# Editing a nanobody against an SMI1/KNR4 family protein

The target is an SMI1/KNR4 family protein from Streptomycetaceae, and the sequence used here may be a single domain of it. The site joins a helical stretch near its N-terminus to a later helix and the loop that follows. The binder is a nanobody of 126 residues.

Target sequence: MNDAERRGDGELIATIRDFAQANELPPPAPTDAAEELEAALGHPMPPLLRRLYCEVANGGFGVDGSVVSLTDVGWYFSDEASLLDIYHLRSTPTPTPTSTDRFPLPLHIVPLATLGCAIWWYVDLRSPEGQMWGWDPHPLCERHRLFKERFTLAEWLTDWLTGNRTFPRSHDHLDCPDCPSLRGH

Starting nanobody: DVQLVESGGGLVQAGGSLRLSCAASGFTFSDYWMYWGRQAPGKGREWVSGISKTGLLKAYASSVKGRFTISRDNAKNTLYLQMNNLKPEDTALYYCVKPKGTTGPPDPRDYDNFYWGQGTQVTVSS

Predicted complex (target, then binder):
Amino acid sequence: MNDAERRGDGELIATIRDFAQANELPPPAPTDAAEELEAALGHPMPPLLRRLYCEVANGGFGVDGSVVSLTDVGWYFSDEASLLDIYHLRSTPTPTPTSTDRFPLPLHIVPLATLGCAIWWYVDLRSPEGQMWGWDPHPLCERHRLFKERFTLAEWLTDWLTGNRTFPRSHDHLDCPDCPSLRGH
Amino acid sequence: DVQLVESGGGLVQAGGSLRLSCAASGFTFSDYWMYWGRQAPGKGREWVSGISKTGLLKAYASSVKGRFTISRDNAKNTLYLQMNNLKPEDTALYYCVKPKGTTGPPDPRDYDNFYWGQGTQVTVSS
């Protein structure tokens, strides 16, 4: 039994496929689109993510249907934006920059899902398990706007499927003297 | 027909452990995702943990993650919750919860789509 089978990736994919059919999500992305993304970023996607895009749906799963499309189908926010387009947009300085909107993303940490209000989950392509990262520009401490989540892609999707509503949350700022606002929560 | 019988509750000191069991009958246990819920005194019901049909996918409320472990034995039609490092805030009536549908996890906020057991009391003293 390989690691993906031990993690229950097959059961997870089957469950999300049922969801995708019941909610008429976009059909699976072509494998060429996955290859294009991987070539552009110089790294393969986590296997679970690649299988979800190519076997199940071109986005629209996850919390509140928030997973962005791999291609320019435009499931969430816009039909003109692919994952790669969003990566480039969020990595490029804006003509009217603010301290909260844009920064160079770390290599291989790519946008996956958004809940609006500039709040994102990212996934680390170099993590075979799909280590998740959160981004929230609202705290004043710039060091904690991008933070490592305490879950992998599979765990994040399982939380969604059990009805746990989660938001990106930096737990590291609980001890940061510049981020006192969430200490008692 | 559907019966969910919880056991294993009791009084325990903070830092202690308990293991809850839920004996299920009246349905094909292995066809369903299963859940634990709880209700603290004067509070509404909350989800604690969920587990997939095979037991390979598990989820936990943030307040219990790392301390509680959900498991199931499909051969014995039994759901378990191992609770370690218990805190006074864990004091609650704990329920075994079964969804009515078989096609993956329903929205747990739709209480009409679940069967709830009678519960087993867990009391954590300081």
């Amino acid at each position: 039994m390989n690691d993906a089978e031990r993690r229950g990736d097959g059961e997870l994919i089957a469950t999300i496929r049922d969801f995708a059919q019941a909610n008429e999500l976009p059909p699976p992305a072509p494998t060429d689109a996955a290859e294009e993304l991987e070539a552009a970023l110089g790294h393969p996607m986590p296997p679970l993510l690649r299988r979800l895009y190519c076997e199940v749906a071109n986005g629209g799963f996850g919390v509140d249907g928030s997973v962005v499309s791999l291609t320019d189908v435009g499931w969430y926010f816009s039909d003109e934006a692919s994952l790669l387009d969003i990566y480039h947009l969020r990595s490029t300085p804006t003509p009217t920059p603010t301290s909260t909107d844009r920064f160079p993303l770390p290599l291989h940490i790519v946008p996956l899902a958004t809940l609006g209000c500039a709040i994102w989950w990212y996934v680390d392509l170099r993590s075979p398990e799909g280590q998740m990262w959160g981004w929230d520009p609202h705290p004043l401490c710039e060091r904690h706007r991008l933070f490592k989540e305490r879950f992998t892609l599979a765990e994040w999707l399982t939380d969604w499927l059990t009805g746990n509503r989660t938001f990106p949350r930096s737990h590291d700022h609980l001890d940061c003297p510049d981020c006192p606002s969430l200490r008692g929560h | 027909d559907v019966q969910l019988v919880e056991s294993g509750g009791g009084l325990v000191q903070a830092g202690g452990s308990l293991r809850l069991s839920c004996a299920a009958s009246g349905f094909t246990f292995s066809d369903y995702w299963m859940y634990w819920g709880r209700q603290a005194p004067g509070k509404g019901r909350e989800w604690v943990s969920g587990i997939s049909k095979t037991g390979l996918l598990k989820a936990y409320a943030s307040s219990v993650k790392g301390r509680f472990t959900i498991s199931r034995d499909n051969a014995k039609n039994t759901l378990y919750l191992q609770m370690n490092n218990l805190k006074p805030e864990d004091t609650a009536l704990y329920y075994c919860v079964k969804p009515k549908g078989t096609t993956g996890p329903p929205d747990p906020r739709d209480y009409d789509n679940f069967y709830w057991g009678q519960g087993t009391q867990v009391t954590v003293s300081s």

Residues are numbered sequentially along each chain, not by an antibody convention. Every structure and binding outcome here comes from computation rather than experiment.

In the starting model, the binder's CDR2 lies against target G8, E11 and L12. In CDR1, W33 rests on target T15, L161 and T162, while CDR3 reaches target L161, G163 and R165. All edits are to the binder, and each mutant is made from and compared with the running best, initially the starting design.

## T54→V

Under T54→V, predicted binding to the target is far worse. T54, in CDR2, lies against target E11 and hydrogen-bonds to it through both backbone and side chain. Valine has nearly the same shape but carries a methyl in place of the hydroxyl. The mutant has no reliable docked structure, which suggests that shape alone is insufficient beside this carboxylate.

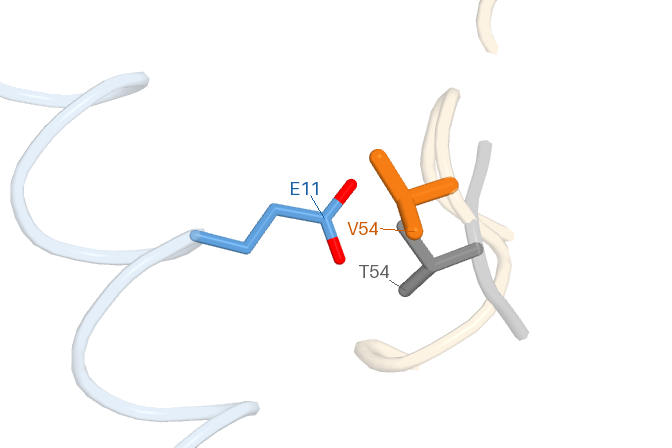
T54→V beside target E11, with the old side chain gray, the new one orange and target residues blue. Each close-up shows one of several predicted models, with close polar atoms joined by dashes; the discussion ignores those that don't recur across predictions.

## P105→A

The expectation is that P105→A leaves binding about unchanged. In CDR3, the proline contacts target L161, whereas the alanine contacts target F19. One small nonpolar contact appears to substitute for another, and the starting design remains the running best.

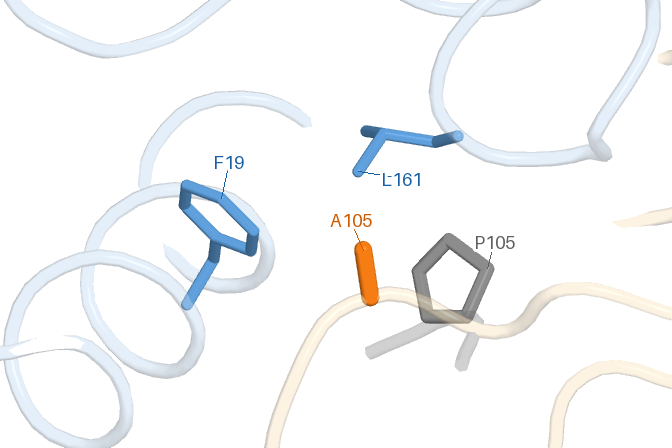
P105→A with target F19 and L161, the old binder laid onto the new pose.

## S52→Y/L56→R

In silico, the affinity of S52→Y/L56→R falls far below that of the running best. Both positions are in CDR2, where S52 hydrogen-bonds to target E11 and L56 covers target G8. No dependable pose emerges. Tyrosine may be too large for the serine's place, and arginine may suit the exposed helix surface at glycine poorly, but their effects cannot be separated.

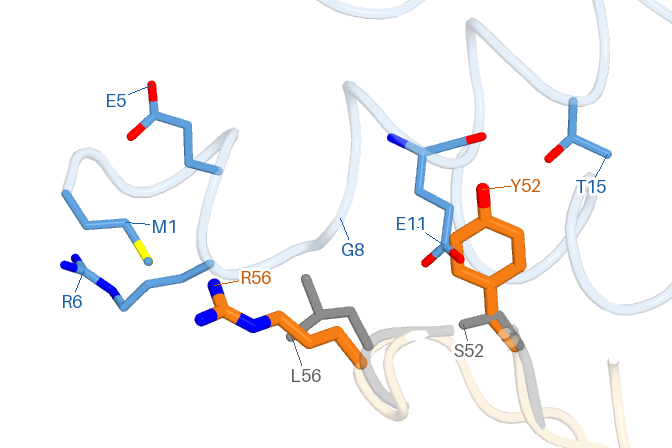
S52→Y/L56→R laid onto the earlier pose, with target M1, E5, R6, G8, E11 and T15.

## S52→D

The S52→D mutant shows greatly reduced predicted binding. A hydroxyl that can donate a hydrogen bond to target E11 gives way to a carboxylate, and the model no longer places the binder with confidence. Loss of the donor is a likely cause, probably compounded by repulsion between the negative charges.

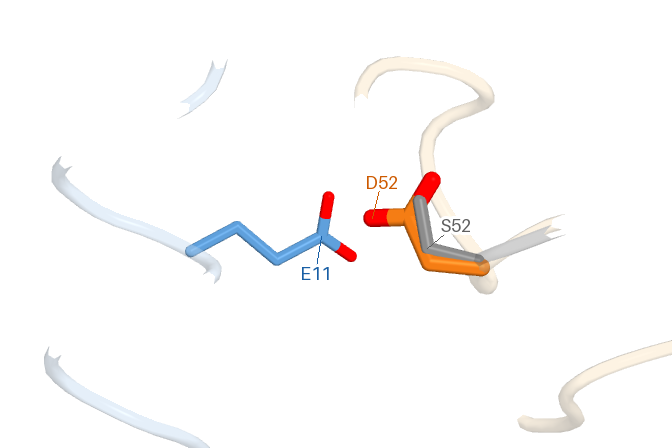
S52→D laid onto the earlier pose, beside target E11.

## S52→Y/T54→A/P108→L

The S52→Y/T54→A/P108→L mutant is expected to bind much less tightly than the running best. It alters both hydroxyl side chains that engage target E11, along with the CDR3 proline resting on target G163. Its placement is uncertain. Disruption around E11 would fit the earlier single edits, so little can be learned about leucine at 108.

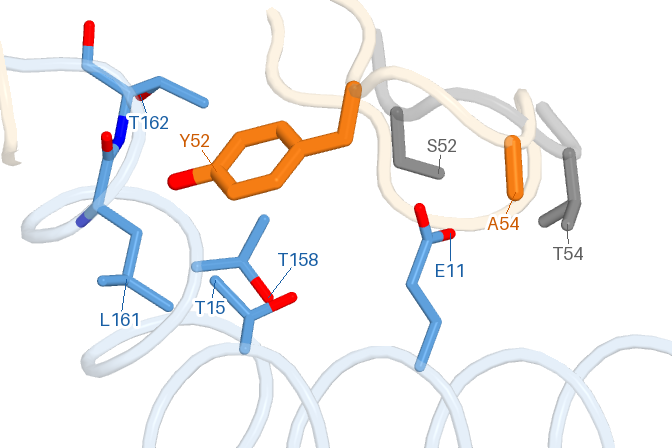
The S52→Y/T54→A edits, with target E11, T15, T158, L161 and T162.

## Y35→R/L57→Y/P108→R

Once Y35→R/L57→Y/P108→R is introduced, the modelled interaction weakens sharply. In the running best, Y35 in CDR1 meets target T162, L57 in CDR2 spans target G8, E11 and L12, and P108 meets target G163. The mutant finds no convincing binding position. Placing charge or extra bulk at these close contacts could be costly, though no single edit can be blamed.

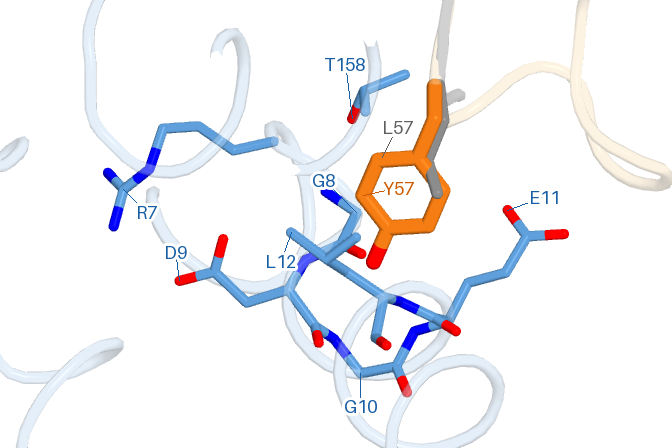
L57→Y laid onto the earlier pose, with target R7 through L12 and T158.

## R109→L

Under R109→L, predicted binding is better. R109, in CDR3, sits close to target R165, bringing positive charges together. Leucine makes no persistent target contact in this model, and binder A59 loses its contact with target T158. The gain therefore seems to come from relieving repulsion rather than adding an attraction. This mutant becomes the running best.

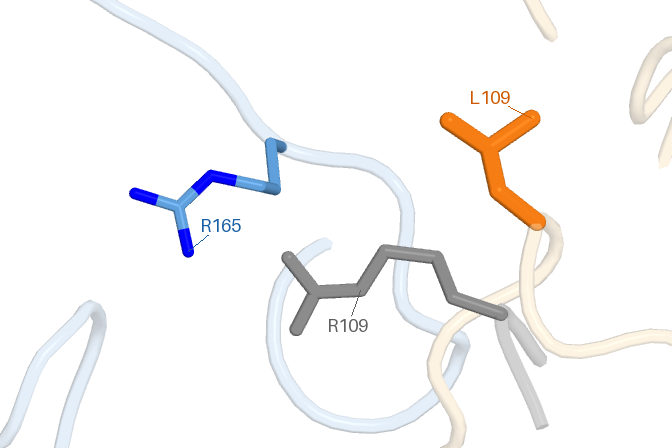
R109→L near target R165.

## S52→A/P108→M/Y111→L

The prediction is that S52→A/P108→M/Y111→L weakens binding greatly. It removes the serine hydroxyl bonded to target E11, replaces the proline on target G163, and changes a CDR3 tyrosine with no lasting target contact. No trustworthy complex results. Alanine is too small to crowd its neighbours, so the missing hydroxyl is a plausible cause, although the CDR3 edits may contribute.

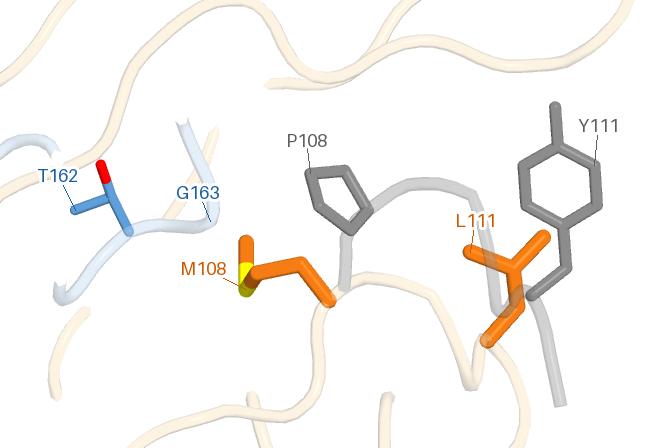
The P108→M/Y111→L edits, with target T162 and G163.

## T54→K

In silico, the affinity of T54→K declines steeply relative to the running best. Lysine might seem a natural partner for target E11, yet the threonine's hydrogen bonds and close fit give way to an unresolved pose. Together with the valine result, this suggests that the position needs a short hydrogen-bond donor, which opposite charge on a long side chain cannot replace.

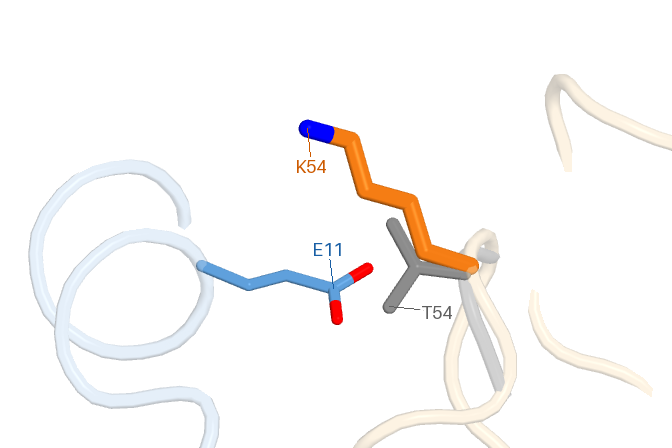
T54→K laid onto the earlier pose, beside target E11.

## G104→A/P105→A/P108→K

The G104→A/P105→A/P108→K mutant shows improved predicted binding, and these CDR3 edits are carried forward. G104 only grazes target F19, whereas A104 settles against target L161. P105, which in the preceding model contacts target F19, W160 and L161, becomes an alanine with no steady contact. K108 likewise gives up the proline's contact with target G163.

Elsewhere, binder P106 gains target W160 and A59 regains target T158, although binder D107 approaches the like-charged target D64. The loop seems to reseat itself favorably overall, but no individual edit can be credited.

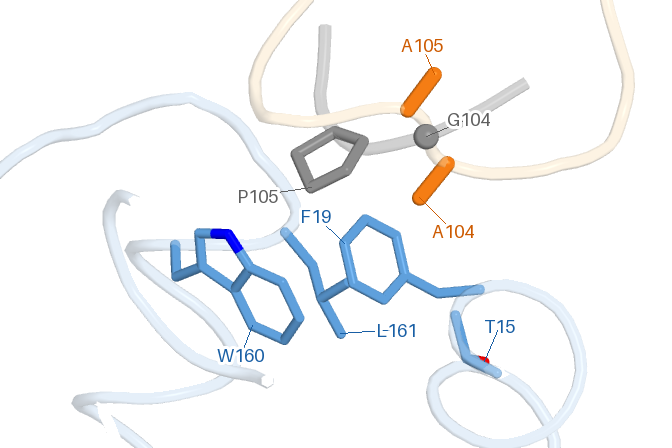
The G104→A/P105→A edits, with target T15, F19, W160 and L161.

## T54→S/D107→N

The T54→S/D107→N mutant is expected to bind less tightly than the running best. Serine keeps the hydrogen bonds to target E11 but loses the threonine's snug contact with it. In CDR3, asparagine escapes the repulsion from target D64, but also forfeits the aspartate's salt bridge with target R165 and merely brushes target G163. Either loss could explain the decline. The milder outcome than with valine or lysine fits an important role for the hydroxyl at 54.

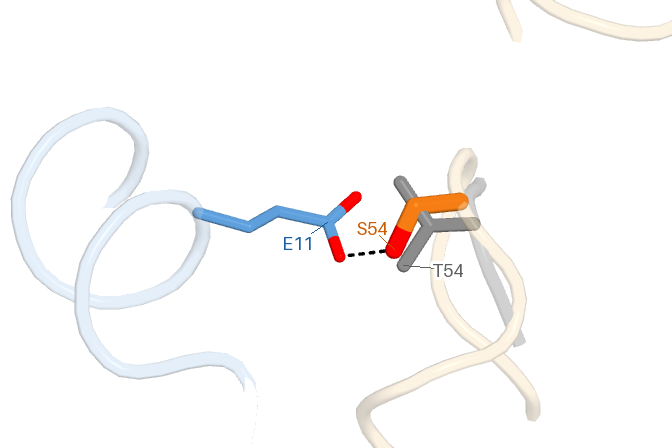
T54→S beside target E11.

## L56→D/L57→F/L109→T

Once L56→D/L57→F/L109→T is introduced, the predicted interaction weakens severely. The CDR2 leucines cover the target helix around G8, E11 and L12, and L109 by now rests on target T162. The mutant cannot be docked reliably. Aspartate near the target's acidic E11, a rigid ring at 57 and a more polar residue at 109 are all possible causes.

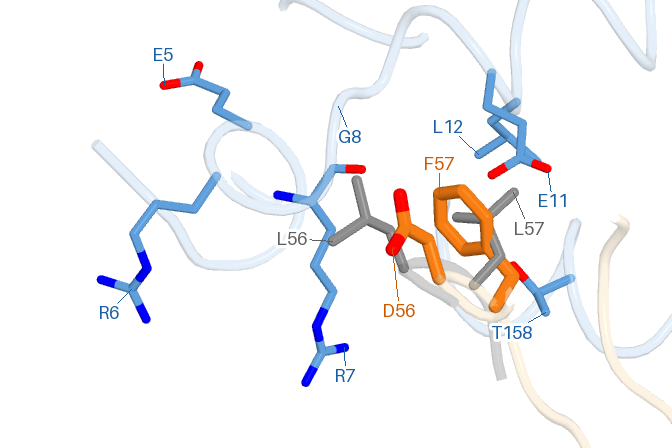
The L56→D/L57→F edits, with target E5, R6, R7, G8, E11, L12 and T158.

## P106→A/L109→F

Under P106→A/L109→F, predicted binding is better, and the mutant becomes the running best. A106 keeps the proline's contacts with target F19, W160 and L161 and adds a backbone-to-backbone hydrogen bond with L161. Unlike proline, alanine has an amide hydrogen to donate. Binder A105 also bonds to the backbone of L161, and D107 to that of target D64.

F109 only skims target T162 and G163, where leucine lies firmly against T162. The new backbone bonds offer the more obvious explanation, but the edits are not tested separately.

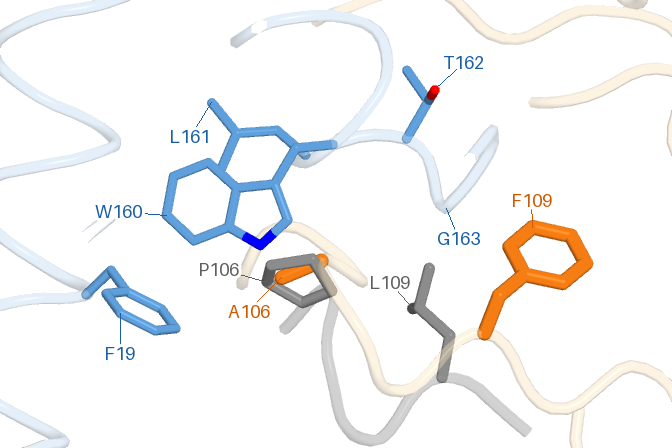
P106→A/L109→F, with target F19, W160, L161, T162 and G163.

## Y35→L

The expectation is that Y35→L strengthens binding, and the edit is kept. Leucine contacts target T162 just as tyrosine does, but the binder shifts. Framework residue W47 now hydrogen-bonds to the backbone of T162. Binder A104 trades its nonpolar contact with target L161 for a backbone bond to it, and rests on T162.

Binder A59 loses its contact with T162, and Y60 its backbone bond to target N164. The smaller side chain plausibly permits a better seating that outweighs these losses.

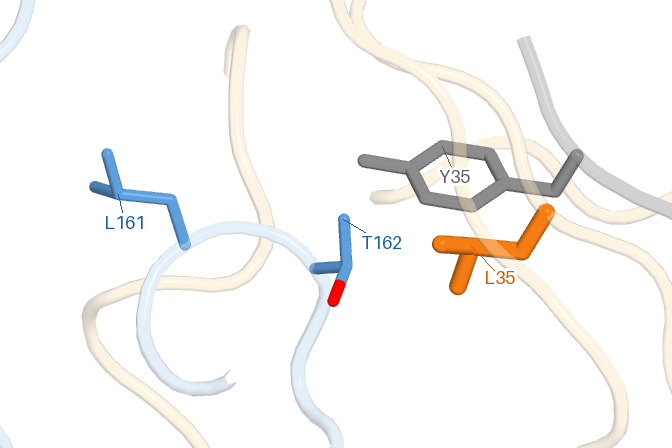
Y35→L with target L161 and T162.

## K58→E

In silico, the affinity of K58→E is on par with the running best. Either residue at this CDR2 position makes only glancing contact with target T158, which may explain why reversing the charge matters so little. Binder A59 regains target T162, while A105 loses a backbone hydrogen bond to target W160. The edit is not retained.

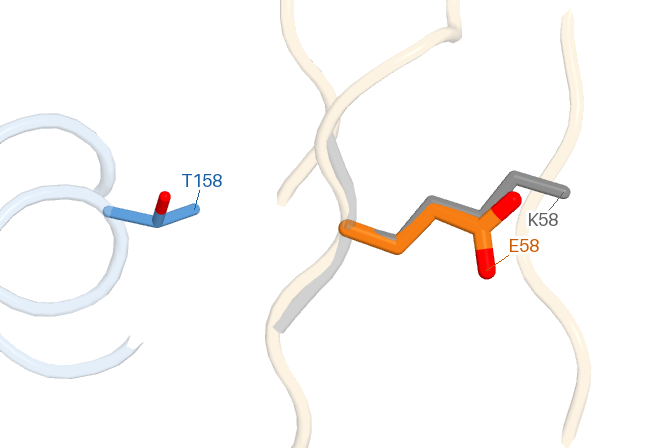
K58→E near target T158.

## What the target wants from a binder

The best design overall is the one obtained with Y35→L. Relative to the start, it carries Y35→L/G104→A/P105→A/P106→A/P108→K/R109→F. Its predicted binding is far better, and its interface is modelled with confidence.

Final nanobody: DVQLVESGGGLVQAGGSLRLSCAASGFTFSDYWMLWGRQAPGKGREWVSGISKTGLLKAYASSVKGRFTISRDNAKNTLYLQMNNLKPEDTALYYCVKPKGTTAAADKFDYDNFYWGQGTQVTVSS

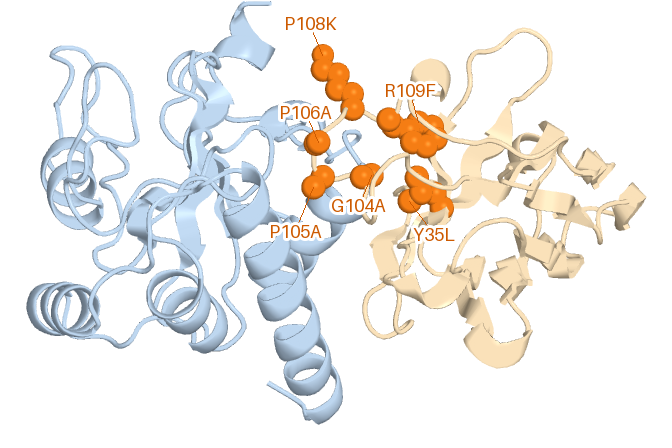
The final complex, with the target pale blue, the binder pale orange and side chains that differ from the start as orange spheres.

At target E11, the predictions favor short hydroxyl side chains: binder S52 and T54, supported by the backbone of K53 and T54. Beside them, L56 and L57 cover target R7, G8, E11 and L12. Keeping these leucines is the cautious choice, although their replacements appear only in combination with other edits.

Around target L161 and T162, the models favor nonpolar contact combined with backbone hydrogen bonding. Binder W33 spans target T15, L161 and T162, leucine is preferred to tyrosine at 35, and W47 bonds to the T162 backbone. In CDR3, T103 rests on L161, A104 bonds to its backbone, and A105 meets target F19 and W160. Small residues with free backbone amides appear to suit this loop.

Near target R165, the predictions favor an uncharged, nonpolar residue at 109 and tentatively support keeping D107, whose backbone bonds to R165 in the final model. They argue against arginine at 109, negative charge at 52, and any loss of the short hydroxyl side chains that hold target E11.